Changing a minibinder against Takahashivirus tRNA-specific adenosine deaminase

The target is tRNA-specific adenosine deaminase from Takahashivirus.

Target sequence: MVNKWDLMYMDIAKRVSIESKCAAKQVGCIIEKDTNILAVGINGTASKKDNCCDKFMKRDGKWYKKHSTLGKGMKNIFDPWGWELCEDQEEHHKWSLIHEIHAEMNAIAKAHKNGVSVEGATAYITYSPCFNCTKQLITHGIKRIVFDKEYDSFEETKKLLESHSIEVVNINNKGE

Starting binder sequence: DDEDREDEERFDEIIDAIVKFLLKDPDFMSLEEIEKIYEIVKKFAEEADGEDREEFERLAAILRNLIRRKKKRLRRRKRQ

Backbone model:
């Protein structure tokens, strides 16, 4: 069930998501308990690594990657775009599986680094959590998840969450 | 409606400050700065009524808890 405070925390999550450097999706996560914002997270690569938008861009429904040879002694890039079509359109996805850290995981890590437990908290996530993040949210004791947009097939993750007595709320439900 | 629009603008500015504190603290917003914002929000709550007052009170509580948590972290770092 959505309440007006959920809208406020989701607005915060959406605003933080804008700082994400992901070319595909900008995701934000706020972990809150008893009016305490315990942690914030956005999706991205590990600290001091190239971000998604540094290596990839999407144009007209197709993925492009930055030329690996752009720095071969040429300081002024002849091609003003500097991007080449990915022959394997799954290349961005494969890269993301290896290098991208999800907002939920970054938020949990931030709480851990600050010595703060997220047990019993609510996670506000701008997209529904993936299967791997769902398992971590369960294991860390999150009791309520509020999301804005569904990411891919959420049905199995929703069943898993509910089987652990975790409340799952779509922020766009009108009091259902 | 003009009063509702003014309060909505205030809510937006307060939420933006909270976001900045969450993302760039301590390098962006000092403890003193967030404490000043907290006092302003308390005054907004005193001036408002009904649902707007309730919203300002919630924002004040969020700010108070952020401030309390930052002070606690600073004390732990000094002891370690």
């Amino acid at each position: 069930m959505v309440n007006k405070w959920d809208l406020m925390y989701m607005d915060i999550a959406k605003r933080v998501s804008i700082e994400s450097k992901c070319a595909a999706k900008q995701v934000g996560c706020i972990i809150e308990k008893d009016t305490n914002i315990l942690a914030v997270g956005i999706n991205g690569t590990a600290s001091k690594k190239d971000n998604c938008c540094d290596k990839f861009m999407k144009r007209d429904g197709k993925w492009y990657k930055k030329h690996s040879t752009l720095g071969k002694g040429m300081k002024n890039i002849f091609d003003p775009w500097g991007w080449e079509l990915c022959e394997d359109q799954e290349e961005h996805h494969k890269w993301s599986l290896i290098h991208e850290i999800h907002a939920e995981m970054n938020a949990i890590a931030k709480a851990h680094k600050n010595g703060v437990s997220v047990e019993g908290a609510t996670a506000y996530i701008t997209y529904s959590p993936c299967f791997n993040c769902t398992k971590q949210l369960i294991t860390h004791g999150i009791k309520r998840i509020v999301f804005d947009k569904e990411y891919d097939s959420f049905e199995e993750t929703k069943k898993l969450l509910e089987s652990h007595s975790i409340e799952v709320v779509n922020i766009n439900n009108k009091g259902e | 409606d003009d009063e509702d629009r003014e309060d909505e603008e205030r809510f937006d500015e307060i939420i933006d400050a909270i976001v900045k504190f969450l993302l760039k603290d301590p390098d962006f917003m000092s403890l003193e700065e967030i404490e000043k914002i907290y006092e302003i929000v308390k005054k907004f709550a005193e001036e408002a009524d009904g649902e707007d007052r309730e919203e300002f009170e919630r924002l004040a509580a969020i700010l108070r808890n952020l401030i309390r948590r930052k002070k606690k972290r600073l004390r732990r770092r000094k002891r370690q």

All structures and binding outcomes here are predictions drawn from a modeled interface, and none has been measured.

Trial 1. Change: R69Q. Predicted effect on the binder's hold on the target: tighter. In the binder's third helix, R69 rests against the target's V116, whereas Q69 makes a hydrogen bond to the backbone of the target's I37. A neutral amide suits an exposed backbone group, and it may anchor the helix better than a long, charged side chain lying on a valine. Other contacts shift too: the binder's L23 reaches the target's V40, and the binder's E51 replaces E54 as the salt-bridge partner of the target's K4. R69Q is carried forward, and this design becomes the running best.

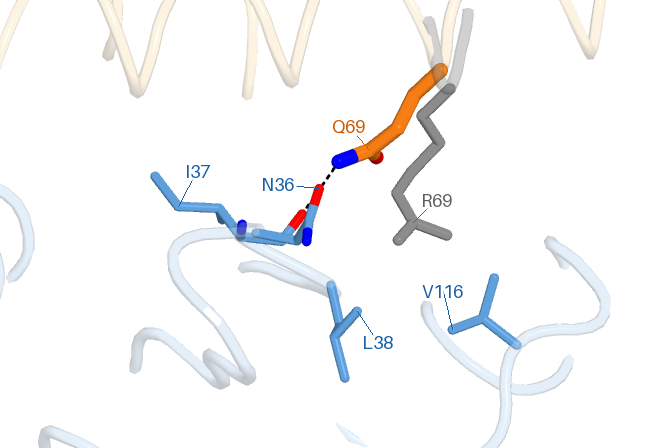
R69Q is shown near the target's N36, I37, L38 and V116, with the old side chain in gray, the new one in orange and the target's residues in blue. In every panel, a dashed line is a polar contact in that particular model; a bond that most other predictions lack is treated as absent in the text.

Trial 2. The D12E/L59F mutant looks like a wash in predicted binding. D12, in the binder's first helix, forms a salt bridge with the target's R15, while the longer E12 only grazes that arginine. In the third helix, F59 lies against the target's M8 just as L59 does, and the binder's I18 and R58 pick up contacts with the target's I12 and M8, respectively. Extra packing may offset the lost salt bridge, or both changes may matter little. Neither is kept.

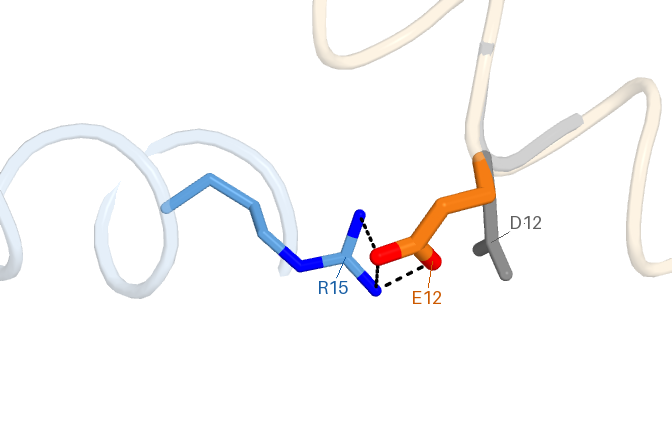
D12E is shown beside the target's R15.

Trial 3. Compared with the running best, the binder carrying L59Y shows a large loss of predicted affinity. L59 packs against the target's M8, but with tyrosine there the model finds no reliable bound arrangement. Phenylalanine was tolerated in trial 2, albeit alongside another change, and tyrosine differs from it only by a hydroxyl. A plausible reading is that this greasy spot has no room, or no hydrogen-bond partner, for a polar tip. L59 stays.

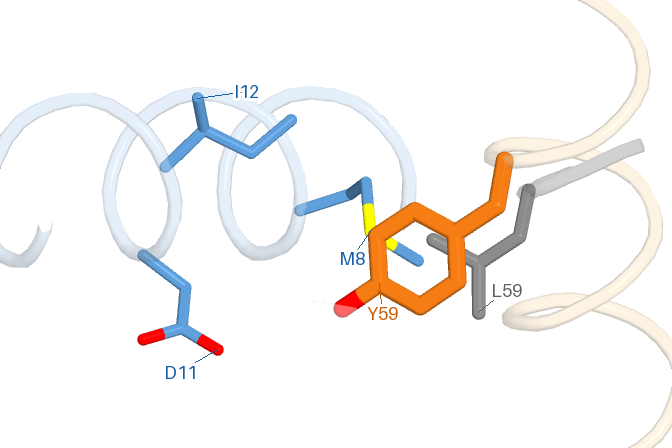
L59Y is laid onto the earlier design's pose, near the target's M8, D11 and I12.

Trial 4. Change: D12W. Predicted effect on binding: much weaker. The binder's small, negative aspartate pairs with the target's positive R15, and the tryptophan variant has no dependable placement on the target. Losing the salt bridge is probably not the whole story, since it also lapses in trial 2 at no net cost. The bulk of the indole ring may be the greater problem. D12 stays.

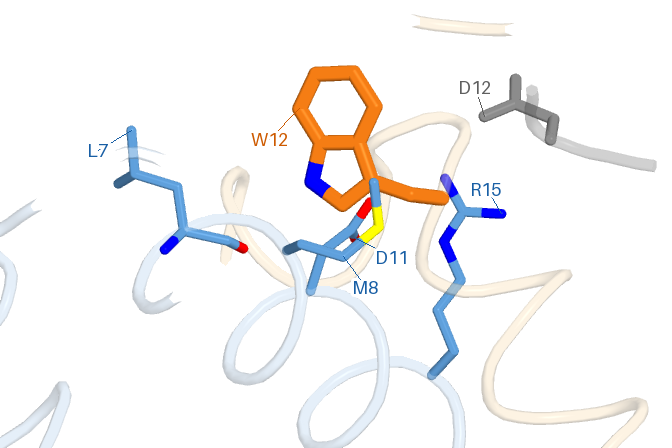
D12W is overlaid on the earlier design's pose, with the target's L7, M8, D11 and R15.

Trial 5. The L22S mutant looks like a big step backward in the prediction. From the binder's first helix, L22 covers I37 and V40, both nonpolar strand residues of the target. With serine, no convincing complex emerges. Serine is too short to cover the same surface, and its hydroxyl is costly to take out of water, so the result suggests that this hydrophobic contact is a mainstay of the interface. L22 is retained.

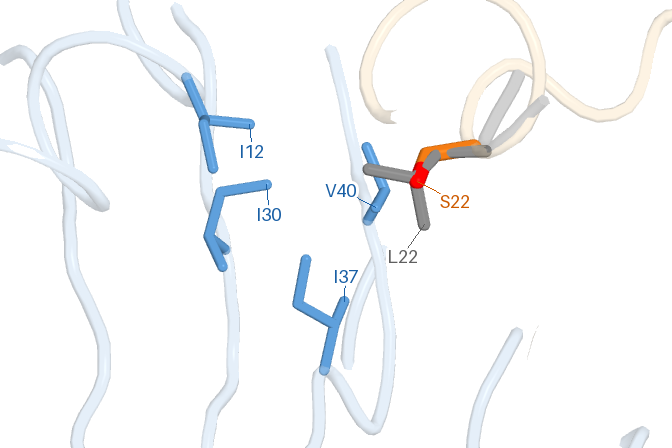
L22S is shown with the target's I12, I30, I37 and V40.

Trial 6. Against the running best, the binder carrying I15V/V19L is predicted to lose much of its affinity. Both positions lie on the first helix, where I15 leans on the target's R15 and V19 on the target's R15 and V16. The variant cannot be placed with confidence. These changes look conservative, but one removes a carbon and the other adds one and moves the branch point, which could upset a close fit between helices. Either or both may be responsible, and both are dropped.

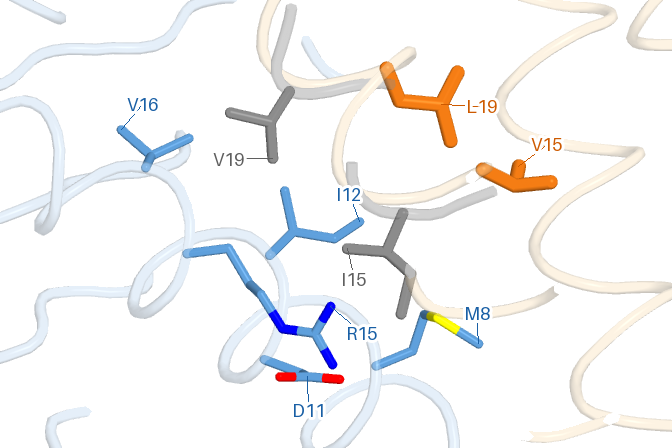
V19L and I15V are laid onto the earlier design's pose, near the target's M8, D11, I12, R15 and V16.

Trial 7. Change: R58Y/N65D, both in the third helix. Predicted effect on the binder's hold: far looser. R58 lies along the target's K4 and W5, while Y58 spreads over the target's W5, M8, Y9 and T35 and hydrogen-bonds to Y9. N65 hydrogen-bonds to the target's T35, including its backbone, and packs against the target's N36. D65 keeps the rest but loses the backbone bond, perhaps because aspartate lacks the donor group of asparagine. The cost cannot be assigned to either change alone, but a broader footprint evidently does not guarantee a better prediction. The running best stands.

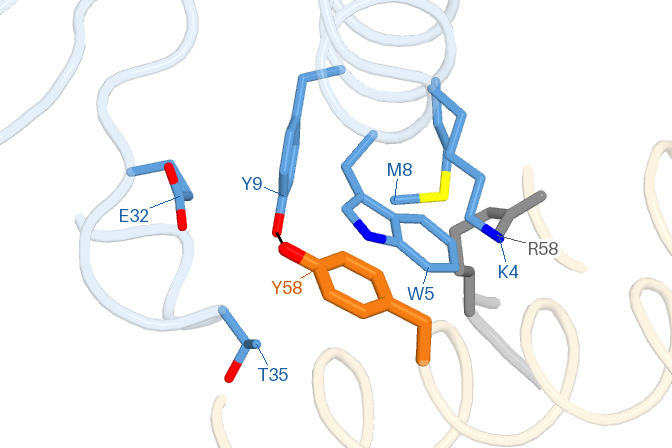
R58Y is shown among the target's K4, W5, M8, Y9, E32 and T35.

Trial 8. In the model, the L59V mutant is a major step backward. V59 still touches the target's M8, and the binder's N65 even gains a hydrogen bond to the target's N36, so the contacts do not explain the loss. Valine is shorter than leucine or phenylalanine and less comfortable in a helix, and it may leave the space beside M8 poorly filled. Together with trials 2 and 3, this suggests that position 59 needs both reach and a nonpolar end. L59 stays.

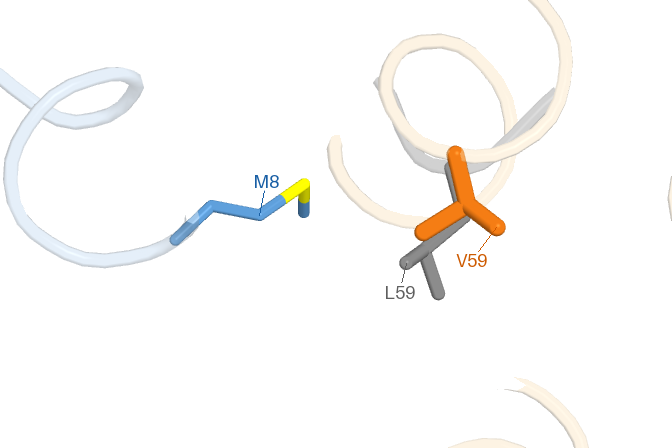
L59V is shown next to the target's M8.

Trial 9. Relative to the running best, the binder carrying D12E/E51L shows a loss of predicted affinity. This time E12 keeps the salt bridge with the target's R15, but it also comes close to the target's D11, a like charge. In the third helix, L51 gives up the salt bridge that E51 makes with the target's K4, although the binder's E54 takes over that pairing. Repulsion near D11, the missing acid near K4, or both could account for the decline. Neither change is kept.

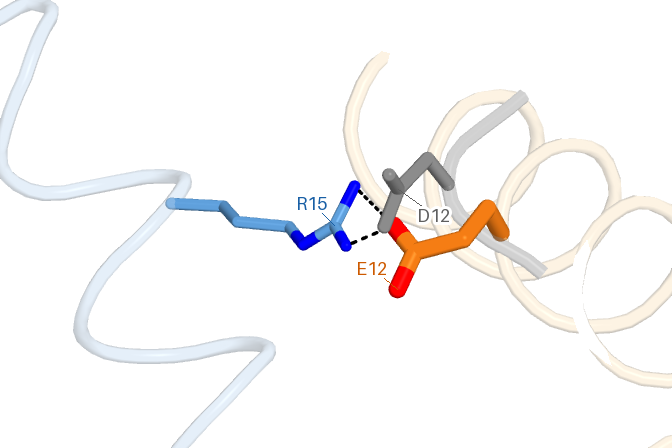
D12E is shown with the target's R15.

Trial 10. Change: I62K/Q69F. Predicted effect on binding: much weaker. In the third helix, I62 nestles against the target's aromatic W5 and Y9, and Q69 bonds to the backbone of the target's I37. The model settles on no trustworthy complex for the variant. Lysine would bring a charge into a hydrophobic contact, and phenylalanine has no side-chain group to replace the amide's hydrogen bond. Each is a plausible cause, and this trial cannot separate them. Both are discarded.

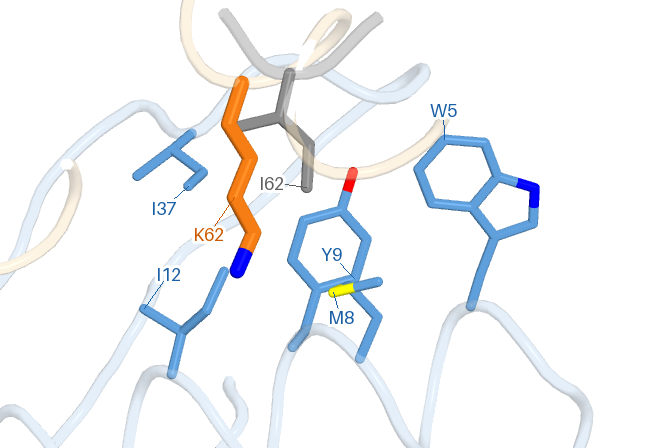
I62K is superimposed on the earlier design's pose, near the target's W5, M8, Y9, I12 and I37.

Trial 11. The E55W mutant looks about even with the running best in predicted binding. E55, in the third helix, touches the target's M8, and W55 touches the target's W5 as well. Meanwhile, the binder's L23, R58 and I62 lose contact with the target's V40, K4 and W5, respectively, while other contacts form. The position seems to have room for a large ring, but the ring may simply trade one kind of packing for another. E55 stays.

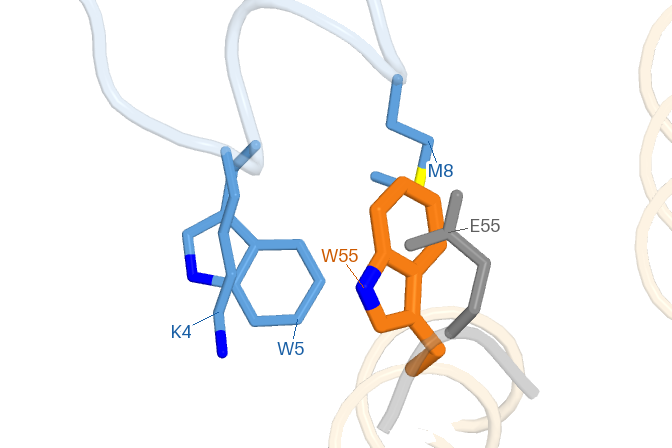
E55W is shown with the target's K4, W5 and M8.

Trial 12. Next to the running best, the binder carrying L23F/L59N shows a steep drop in predicted affinity. L23, in the first helix, sits against the target's V16, E19 and V40, and L59 against the target's M8. No reliable bound pose is found for the variant. A polar asparagine at 59 runs counter to the nonpolar preference inferred earlier and could be enough to explain this. The rigid ring at 23 might also crowd its site, but it is not tested alone. Both leucines remain.

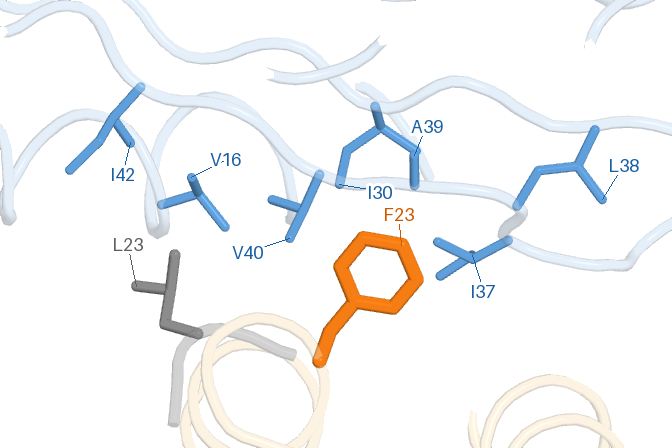
L23F is laid onto the earlier design's pose, with target residues including V16, I30, I37, V40 and I42.

Trial 13. Change: L66F. Predicted effect on the binder's hold: far looser. L66, in the third helix, only brushes the target's I37, whereas F66 packs against it. The binder's L23, R58 and I62 lose contacts, but the same ones disappear in trial 11 without a penalty, so the contacts leave this result unexplained. One possibility is that the ring strains the packing between the binder's own helices. L66 stays.

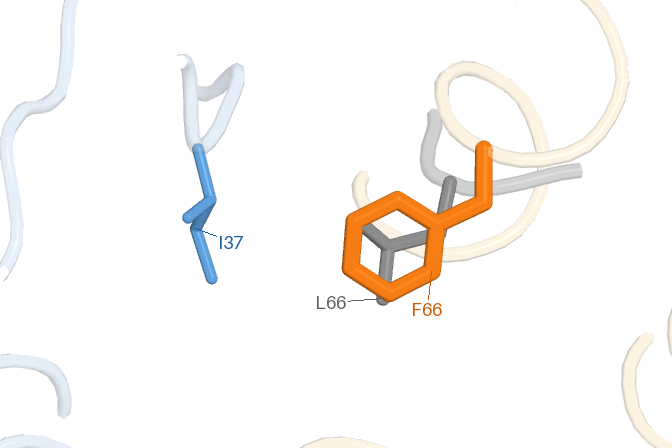
L66F is shown beside the target's I37.

Trial 14. The R58M/A61T mutant looks like an improvement in predicted binding. M58 keeps the contacts that R58 makes with the target's K4 and W5 and adds the target's M8. One turn along the third helix, T61 packs against the target's W5, which A61 hardly reaches. Methionine offers a flexible nonpolar chain and removes a positive charge near K4, while threonine supplies a little more bulk beside the indole. Either or both could drive the gain. The pair is carried forward with R69Q as the new running best.

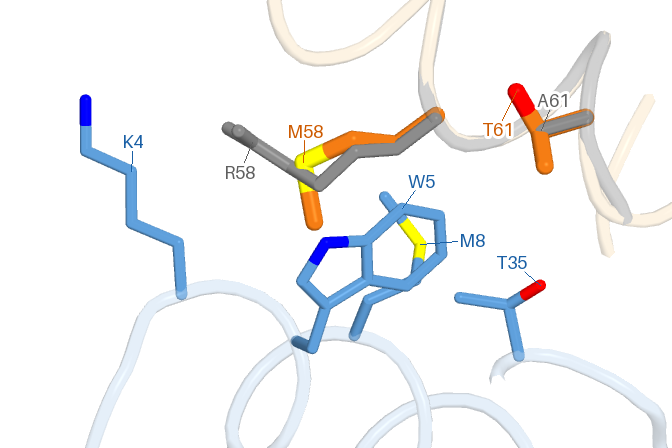
R58M and A61T are shown with the target's K4, W5, M8 and T35.

Trial 15. In comparison to the running best, the binder carrying M58D/N65H shows a large loss of predicted affinity. D58 forms a salt bridge with the target's K4 and still touches W5, but it no longer reaches the target's M8. H65 preserves the hydrogen bonds of N65 to the target's T35 and adds one to the target's N36. The new polar contacts do not rescue the design. A short, charged side chain may be a poor cover for W5 and M8, though an awkward histidine fit is also possible. Neither change is kept.

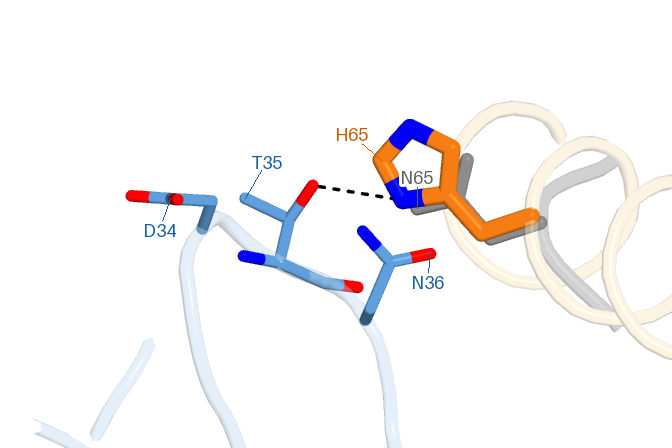
N65H is shown near the target's D34, T35 and N36.

Trial 16. Change: E35Q. Predicted effect on the binder's hold: neither tighter nor looser. This position is in the binder's second helix, and neither glutamate nor glutamine makes a lasting contact with the target. Removing a charge away from the interface would be expected to matter little. E35 stays.

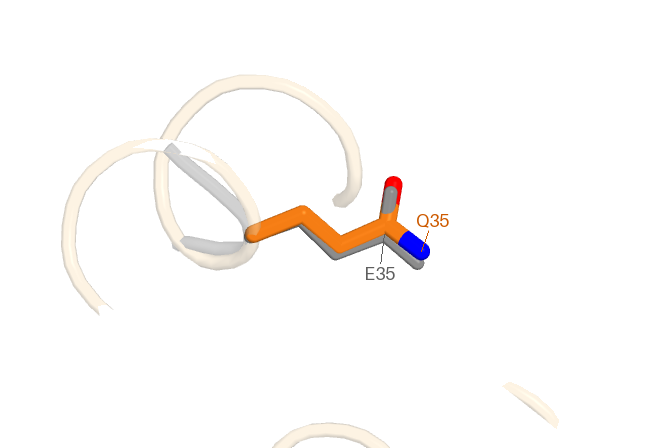
E35Q is shown, with no target residue close enough to be drawn.

Trial 17. The I15L/L23M mutant looks like a wash in the prediction. In the first helix, L15 meets the target's I12 and R15 just as I15 does. M23 keeps the contacts of L23 with the target's V16, E19 and V40 and extends to the target's I42, while the binder's F11 picks up the target's M8. Nonpolar side chains of similar size appear to serve about equally well here, at least as a pair. The running best is unchanged.

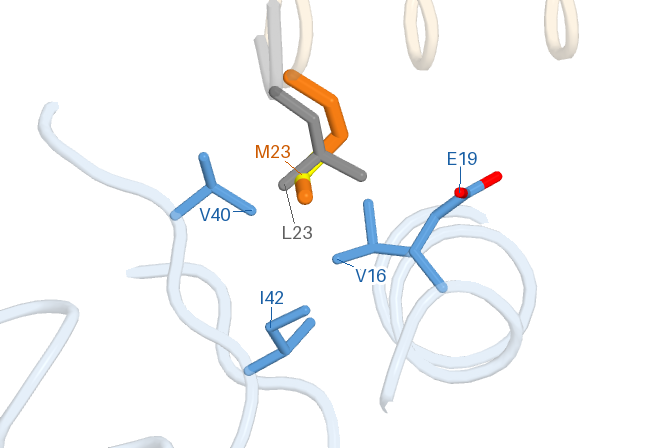
L23M is shown with the target's V16, E19, V40 and I42.

The best design overall is the one from trial 14, carrying R58M/A61T/R69Q. It is predicted to bind better than the starting design, and its interface is modeled with confidence.

Final binder sequence: DDEDREDEERFDEIIDAIVKFLLKDPDFMSLEEIEKIYEIVKKFAEEADGEDREEFEMLATILRNLIRQKKKRLRRRKRQ

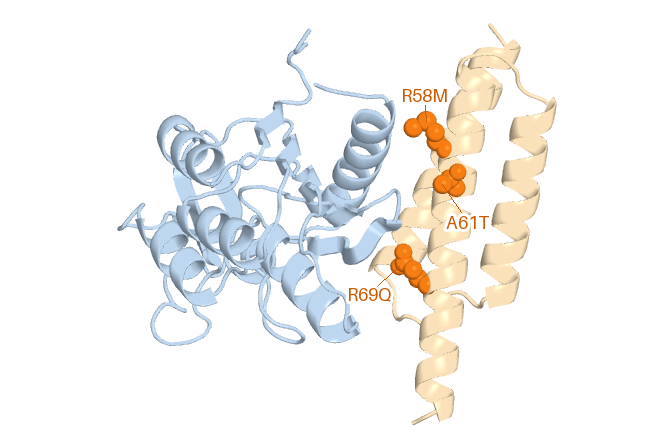
The whole final complex is shown with the target in pale blue, the binder in pale orange and the side chains that differ from the start as orange spheres.

The predictions favor a binder whose first and third helices cover the target's nonpolar surface with closely fitted side chains. On the first helix, L22 covers the target's I37 and V40, while I15, V19 and L23 lie along the target's I12, R15, V16 and E19. Medium-sized nonpolar residues suit these positions, with leucine at 15 and methionine at 23 tolerated together. On the third helix, M58, L59, T61 and I62 gather around the target's W5, M8 and Y9. Position 59 appears to need a nonpolar side chain with at least the reach of leucine, and methionine at 58 is favored together with threonine at 61.

Around this core, the modeled interface uses acids at binder positions 12 and 16 for the target's R15, and at 54 for the target's K4. Neutral amides at 65 and 69 hydrogen-bond to the backbone of the target's T35 and I37, and the glutamine at 69 is the only gain traced to a single change.

The predictions argue against serine at binder position 22, tyrosine or valine at 59, tryptophan at 12 and phenylalanine at 66. They also disfavor I15V/V19L, R58Y/N65D, D12E/E51L, I62K/Q69F, L23F/L59N and M58D/N65H, though only as pairs. Added contacts alone are a poor guide on this target, where the predictions seem to reward side chains whose size and polarity match the surface beneath them.